# Side-chain changes in a minibinder against a Hint domain-containing protein

The surface covered by the binder was largely made of loops, bordered by short stretches of helix and strand, and it mixed charged side chains with exposed aromatic rings and valines. It belonged to a Hint domain-containing protein from Hoeflea marina.

Target sequence, possibly a single domain of the protein: MQSWIWAIPQPEGGKPCAHYSHGKVRIEAYEIKEDAPLTVTRPDDIILNIGRRSLKRLDGYRCLPNVIRTPLLDEPLSGIVSRFAGADVQYLPATVEARDGVTTRYRLARPLVHLPCLDPDRSDVSWVVPGESVAMARHIEFRPGCLGDRHFVRDSYTHFTVVSEALKDALLETRDPGLFFIEPENYYPIPF

Starting minibinder, 64 residues: LKEFQQFQDRYIDVVAFIKDEDPDETPEEKAANLGERLAILGVKLADFLEALAAYLRAQRRRAQ

Structure prediction before any mutation:
Amino acid sequence: MQSWIWAIPQPEGGKPCAHYSHGKVRIEAYEIKEDAPLTVTRPDDIILNIGRRSLKRLDGYRCLPNVIRTPLLDEPLSGIVSRFAGADVQYLPATVEARDGVTTRYRLARPLVHLPCLDPDRSDVSWVVPGESVAMARHIEFRPGCLGDRHFVRDSYTHFTVVSEALKDALLETRDPGLFFIEPENYYPIPF
Amino acid sequence: LKEFQQFQDRYIDVVAFIKDEDPDETPEEKAANLGERLAILGVKLADFLEALAAYLRAQRRRAQ
């Protein structure tokens, strides 16, 4: 079964991308991505921002692209993820700051299952810790059948969110402009 | 690993800020806002450099 990287869409049309508000939050971005228990009780424990964009720029975006490799979804899209993988997801409340106010209508869908999806023998990567964590990937190949019967996981090497083809197809039926999925082999390096 | 991820997050924040545009901003507004944007970028670069230094010190400790 083909697996897919949940990626950031191409920037045409000025699509919003949420940045992480480092230094202003109790929860650091790396805690969201690591394979460890995390407790979040308030929306201001996690703050993202869309920089100089107004809240109006979020109209029509059920998925808000972001730089922390963790899907940021409104309730309808969260429902689709839960239908396929509800036991494998921790939803985290989050605040998104804009130029003219804030919204809390999005939640982070944090994968609870970490799998070694990337195939180190067929991929071209730079390592932080050889054989464990990737610093940068120039070319990604996934192990065949790496998801097994799961639909929504985090790659333990790169921390990308990885989804099954069935979940990808169900999400894409919504035609949400914030959604973008790429085959691992077609991944091209971006800083986030 | 923690220090690397903190460094990577600050690197991403810098790159994302440089690439971030407001499609509603006119060229005149962009020019008027340049000073503020450069100040913000300066703070982000300082954060990045501090995180990079912390990572390099952590890597040196592991090599010992």

The binder's first helix ran from target Tyr30 and Val128, past His22, to Pro191 and Phe192. The following loop and the beginning of the second helix lay by target Arg52 and Arg53. All structures and all shifts in binding were computed, and none was checked by experiment. Each variant was built on the best design so far, called the reference, and compared with it.

## 1. Asp13Asn + Pro23Asp

Asp13Asn + Pro23Asp was predicted to bind worse than the starting design. In the first helix, Asn13 added hydrogen bonds to target His22 and the Tyr20 backbone, while loop residue 23 went from resting on target Arg57 to forming a salt bridge with it. Binder Tyr11 and Ile12 lost contact with target Pro191, which may have outweighed the new polar contacts.

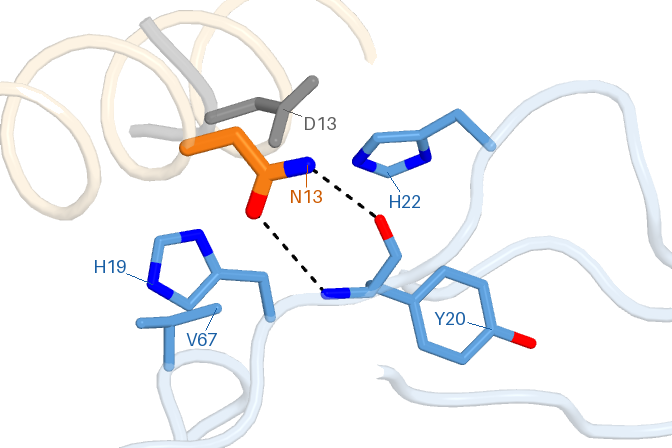
Asp13Asn near target His19, Tyr20 and His22, with the old side chain gray, the new one orange and target residues blue. Dashes in these pictures mark polar contacts in a single prediction; the description keeps to bonds found in a majority of the models.

## 2. Lys19Tyr

Lys19Tyr left predicted binding about the same, and the reference stood. Neither side chain made lasting contact with the target from this end of the first helix, which probably explained the indifference.

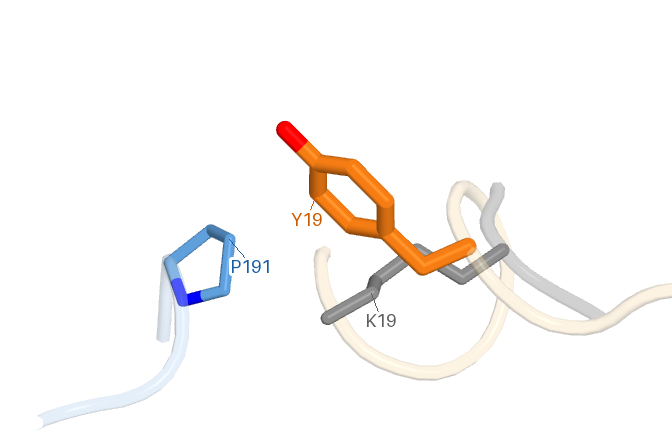
Lys19Tyr shown with target Pro191.

## 3. Arg10Trp

The predicted effect of Arg10Trp was negative. Arg10, in the first helix, had hydrogen-bonded to target His22 and paired with target Glu28. Tryptophan still lay against the histidine but made neither polar interaction, suggesting that a ring was a poor substitute for a flexible, charged side chain.

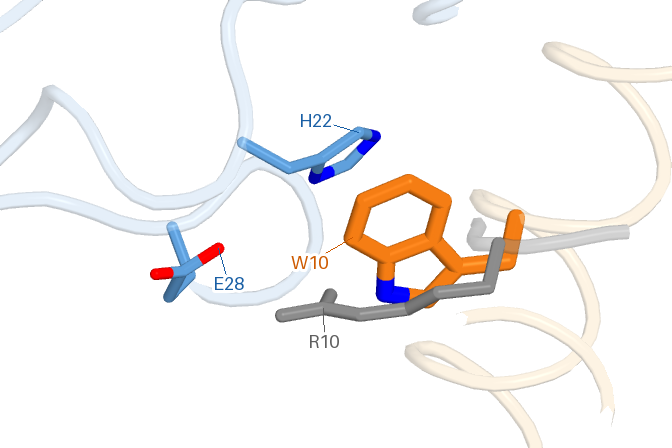
Arg10Trp beside target His22 and Glu28.

## 4. Gln5Thr

Gln5Thr ranked higher and became the reference. Early in the first helix, threonine stayed against target Tyr30 but gave up glutamine's hydrogen bond to target His159. Binder Leu1 and Arg62 gained contacts with target Val128 and Val129, respectively, so the shorter side chain may have let the binder settle against that strand.

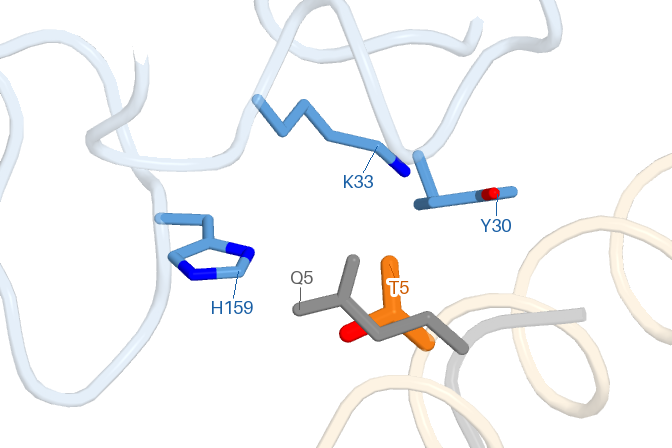
Gln5Thr with target Tyr30, Lys33 and His159.

## 5. Gln8Asp

Gln8Asp was predicted to improve binding and was carried forward with Thr5. In the first helix, Gln8 had only grazed target Arg69 and Ala135, whereas aspartate formed a salt bridge with the arginine. Matching that positive charge was the likeliest benefit, although binder Asp13 also gained a hydrogen bond to target His19.

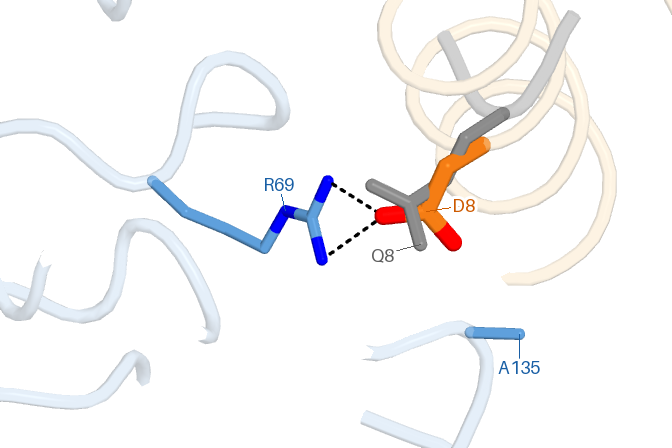
Gln8Asp near target Arg69 and Ala135.

## 6. Ile12Tyr + Leu52Tyr

Ile12Tyr + Leu52Tyr brought a predicted gain, and both changes entered the reference. Tyr12 kept isoleucine's contacts with target Val67 and Arg69, though not Phe192. In the second helix, Tyr52 reached target Val128, where leucine had found no stable partner. Broad rings could plausibly cover more of these valines, but the separate contributions were unresolved.

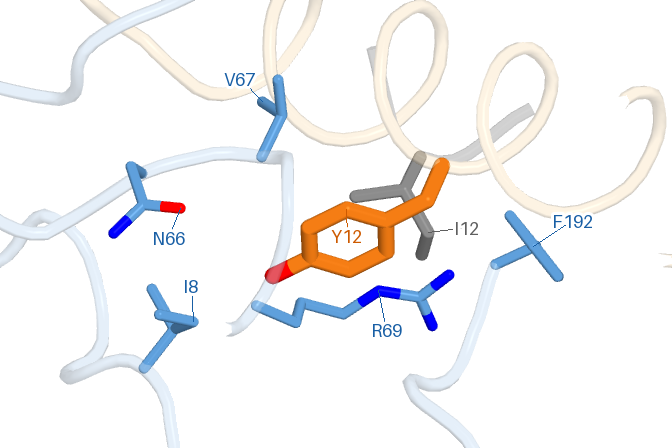
Ile12Tyr among target Val67, Arg69 and Phe192.

## 7. Tyr12Glu + Glu25Gln

Tyr12Glu + Glu25Gln ranked lower than the new reference. Glu12 exchanged the ring's packing against target Val67 and Arg69 for a salt bridge to that arginine, while loop residue 25 touched target Arg52 in either form. Lost nonpolar contact was a plausible cause, although neither change was tested alone.

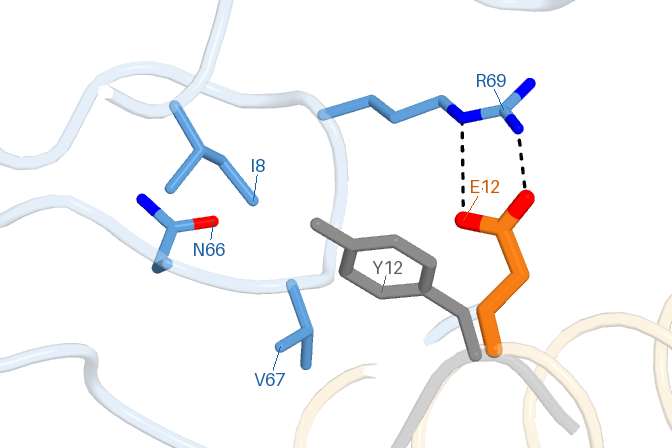
Tyr12Glu with target Asn66, Val67 and Arg69.

## 8. Asp9Met

Asp9Met was predicted to bind far worse. From the middle of the first helix, Asp9 had made a hydrogen bond to target Tyr20 and a salt bridge to target Lys33. Methionine lay against target Tyr20, His22, Ala29 and Val67, but this wider packing apparently could not replace the carboxylate's specific interactions.

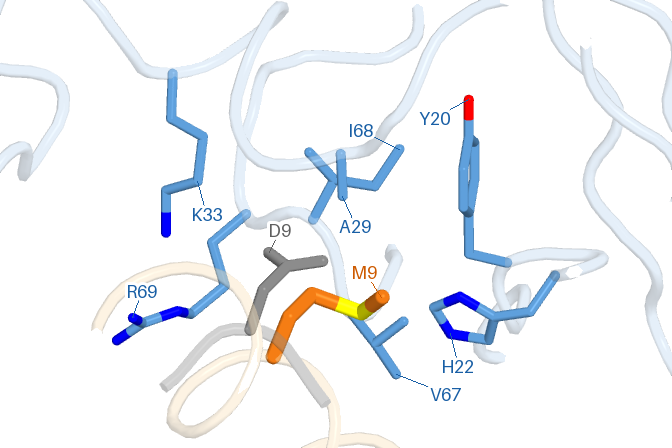
Asp9Met amid target Tyr20, His22, Ala29, Lys33 and Val67.

## 9. Lys2Gln + Phe4Thr

Lys2Gln + Phe4Thr produced a large predicted loss. At the start of the first helix, Gln2 retained lysine's contact with target Tyr30, while Thr4 kept target Val128 but no longer reached Ala135. The binder also shifted on the target. Removing the phenyl ring may have loosened an anchor, though the change at position 2 could have contributed.

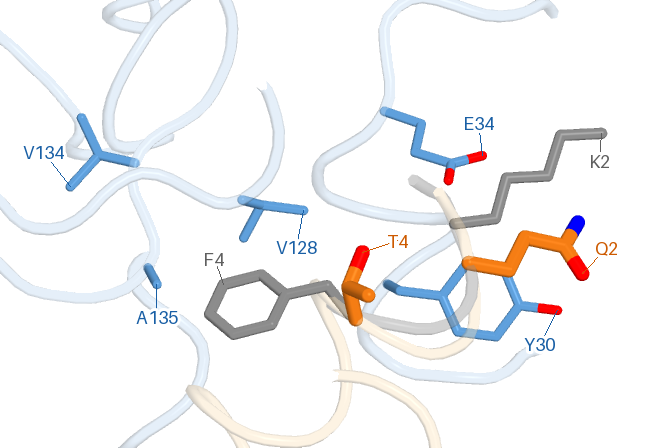
Lys2Gln + Phe4Thr with target Tyr30, Val128 and Ala135.

## 10. Ala16Asp

Ala16Asp was predicted to impair binding. Alanine, late in the first helix, had only brushed target His19 and Val67. Aspartate formed a salt bridge to target Arg69, but binder Asp8 lost its own, and binder Tyr12 left target Val67. The new acid seemed to compete for an arginine that already had a partner.

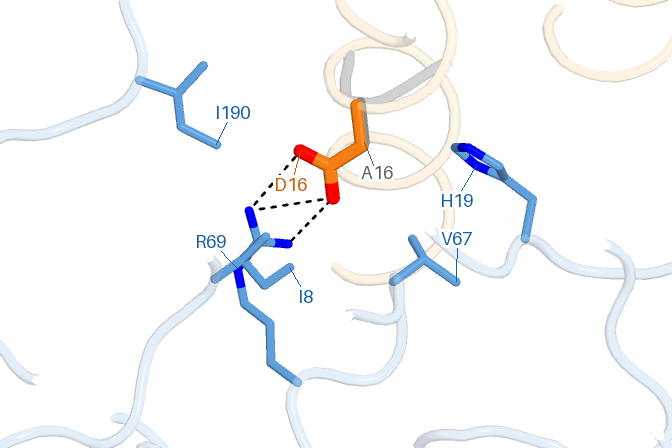
Ala16Asp near target His19, Val67 and Arg69.

## 11. Glu36His

Glu36His ranked about level with the reference and was not kept. Both side chains made only glancing contact with target His22 from the second helix, so this position probably contributed little.

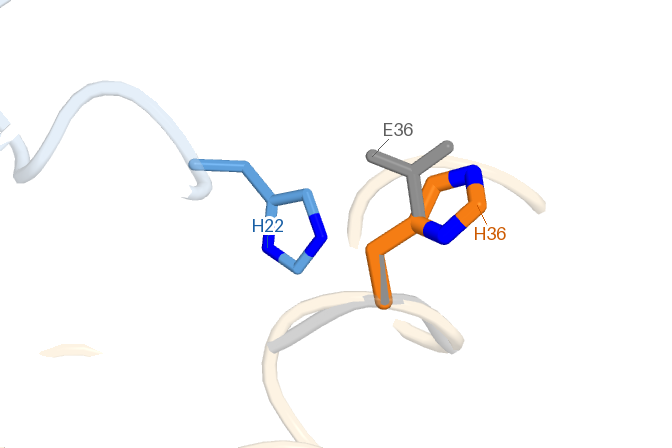
Glu36His beside target His22.

## 12. Phe4Tyr

For Phe4Tyr, the predicted effect was negative. The ring remained on target Val128 and Ala135, and tyrosine added a hydrogen bond to the Ala135 backbone. Binder Gln6, however, lost contacts along target Glu28, Ala29 and Tyr30. Making room for the hydroxyl may have disturbed the neighbouring part of the helix.

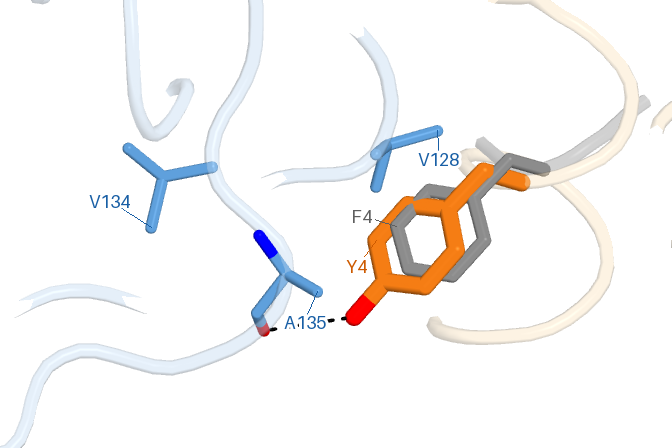
Phe4Tyr with target Val128, Val134 and Ala135.

## 13. Leu1His + Asp8His

Leu1His + Asp8His ranked far lower. At the binder's amino terminus, where leucine had hardly engaged the target, His1 met target Val129 and hydrogen-bonded to Glu132 and Ser133. His8 lost the salt bridge to target Arg69. That loss was the more likely cause, given the predicted gain from Gln8Asp alone, but the paired changes left this uncertain.

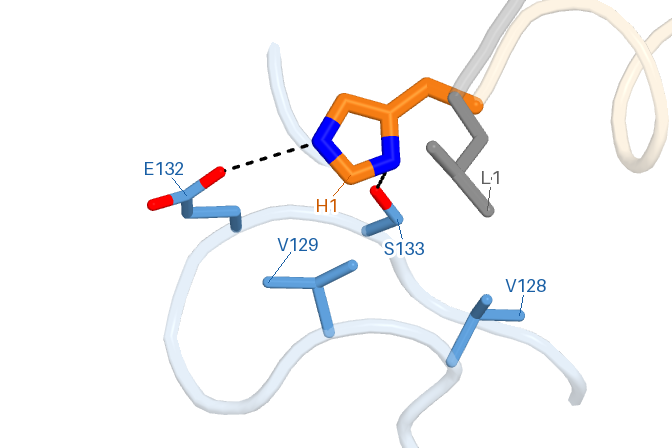
Leu1His near target Val129, Glu132 and Ser133.

## 14. Asp20Gln

Asp20Gln gave a predicted loss. In the binder's connecting loop, glutamine preserved the hydrogen bond to target His19 and added another to the target Cys17 backbone, but the salt bridge with target Arg53 became simple packing. Negative charge appeared to matter more here than extra hydrogen bonding.

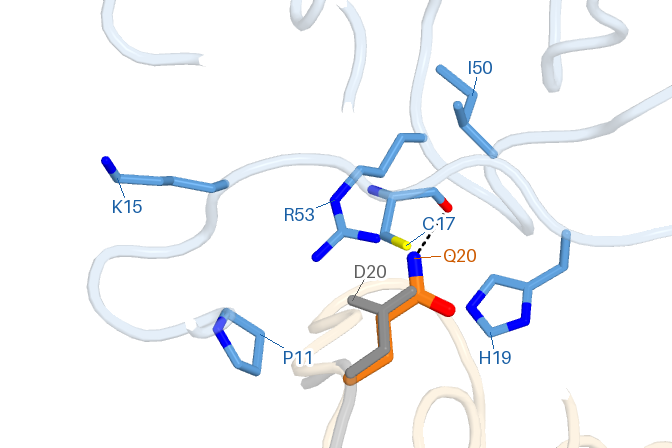
Asp20Gln with target Cys17, His19 and Arg53.

## 15. Arg10Tyr

Arg10Tyr was predicted to impair binding severely. In this reference, Arg10 rested against target Tyr20. The variant could not be placed reliably on the target, so no new contacts were available to explain the result.

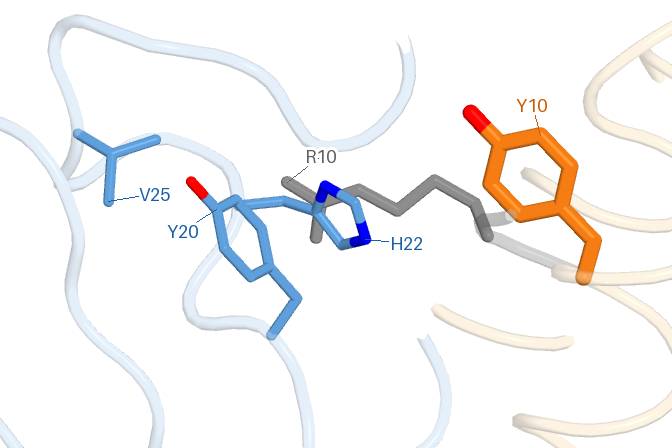
Arg10Tyr shown with target Tyr20, His22 and Val25.

## 16. Tyr12Asp + Glu21Asp

With Tyr12Asp + Glu21Asp, the design was predicted to bind worse. Asp12 paired with target Arg69 at the expense of the ring's packing on Val67 and Arg69, while loop residue 21 remained at the fringe of target Arg53. The resemblance to variant 7 suggested that position 12 needed bulk more than charge, though both variants carried a second change.

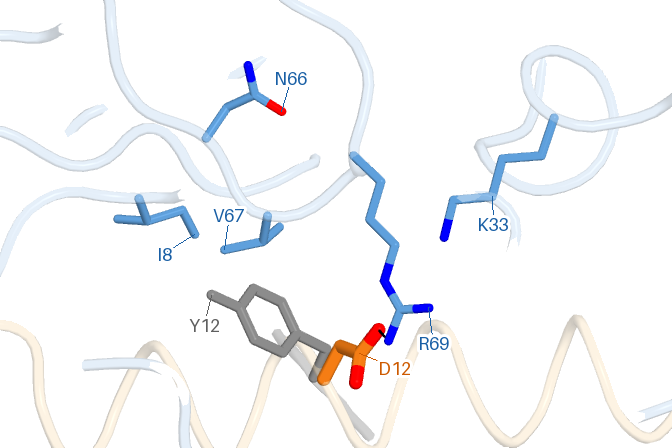
Tyr12Asp near target Lys33, Val67 and Arg69.

## 17. Lys2Tyr

The predicted effect of Lys2Tyr was strongly negative. Tyrosine kept the contact with target Tyr30 and gained packing and a hydrogen bond with target Glu28, just as binder Gln6 lost those same interactions with Glu28. Displacing Gln6, or removing a positive charge near this acidic residue, may have been costly.

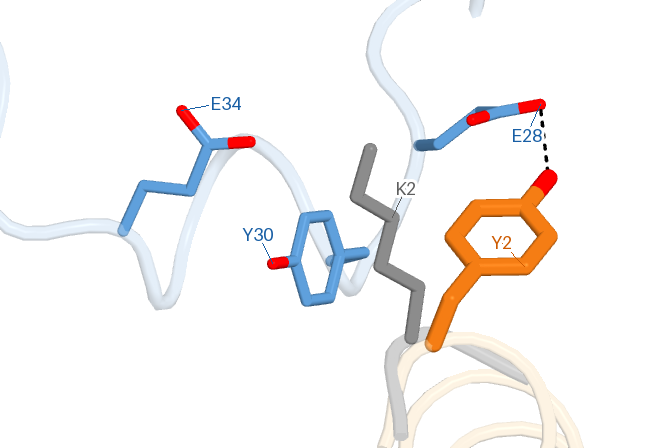
Lys2Tyr with target Glu28, Tyr30 and Glu34.

## 18. Arg10Phe

Arg10Phe ranked far below the reference. No trustworthy arrangement of the complex emerged, so the fate of the contact with target Tyr20 was unknown. Together with the tryptophan and tyrosine variants, this suggested that position 10 tolerated aromatic rings poorly, for reasons the contacts did not settle.

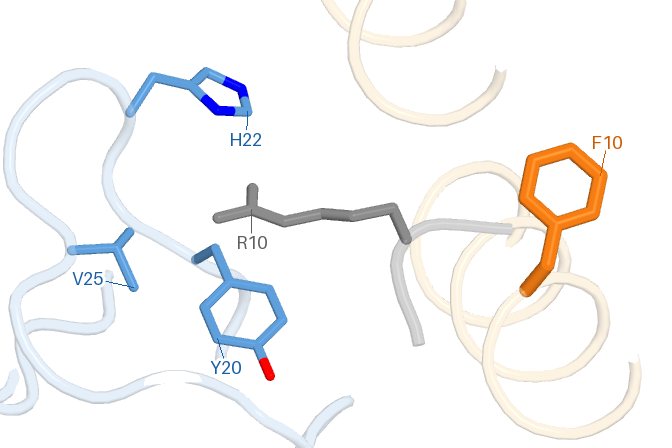
Arg10Phe laid onto the reference's pose, with target Tyr20, His22 and Val25.

## The resulting design

The best design was variant 6, carrying Gln5Thr + Gln8Asp + Ile12Tyr + Leu52Tyr. It was predicted to bind far better than the starting design, and its interface was modelled with confidence.

Final sequence: LKEFTQFDDRYYDVVAFIKDEDPDETPEEKAANLGERLAILGVKLADFLEAYAAYLRAQRRRAQ

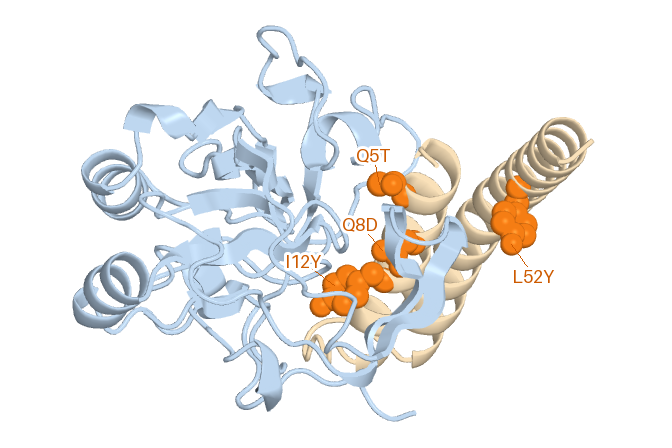
The whole final complex, with the target pale blue, the binder pale orange and side chains that differ from the start as orange spheres.

## What this target wants from a binder

The predictions favored an interface carried mainly by the first helix and the adjoining loop, with acids facing the target's basic residues: binder Asp8 at target Arg69, binder Asp9 at target Lys33, and binder Asp20 at target Arg53. They also favored aromatic packing, with binder Phe4 on target Val128 and Ala135 and, as a jointly tested pair, binder Tyr12 and Tyr52 on target Val67 and Val128. Around target Glu28 to Tyr30, the preferred binder had Lys2, a compact Thr5 and an undisturbed, hydrogen-bonding Gln6, though Gln6 itself was never varied. At binder position 10, arginine ranked above every replacement tried.

The predictions disfavored aromatic rings at binder position 10, tyrosine at 2 or 4, removal of the paired acids, and further acids at 12 or 16 directed toward target Arg69. New hydrogen bonds and salt bridges generally brought no predicted benefit when they displaced existing packing or charge pairs.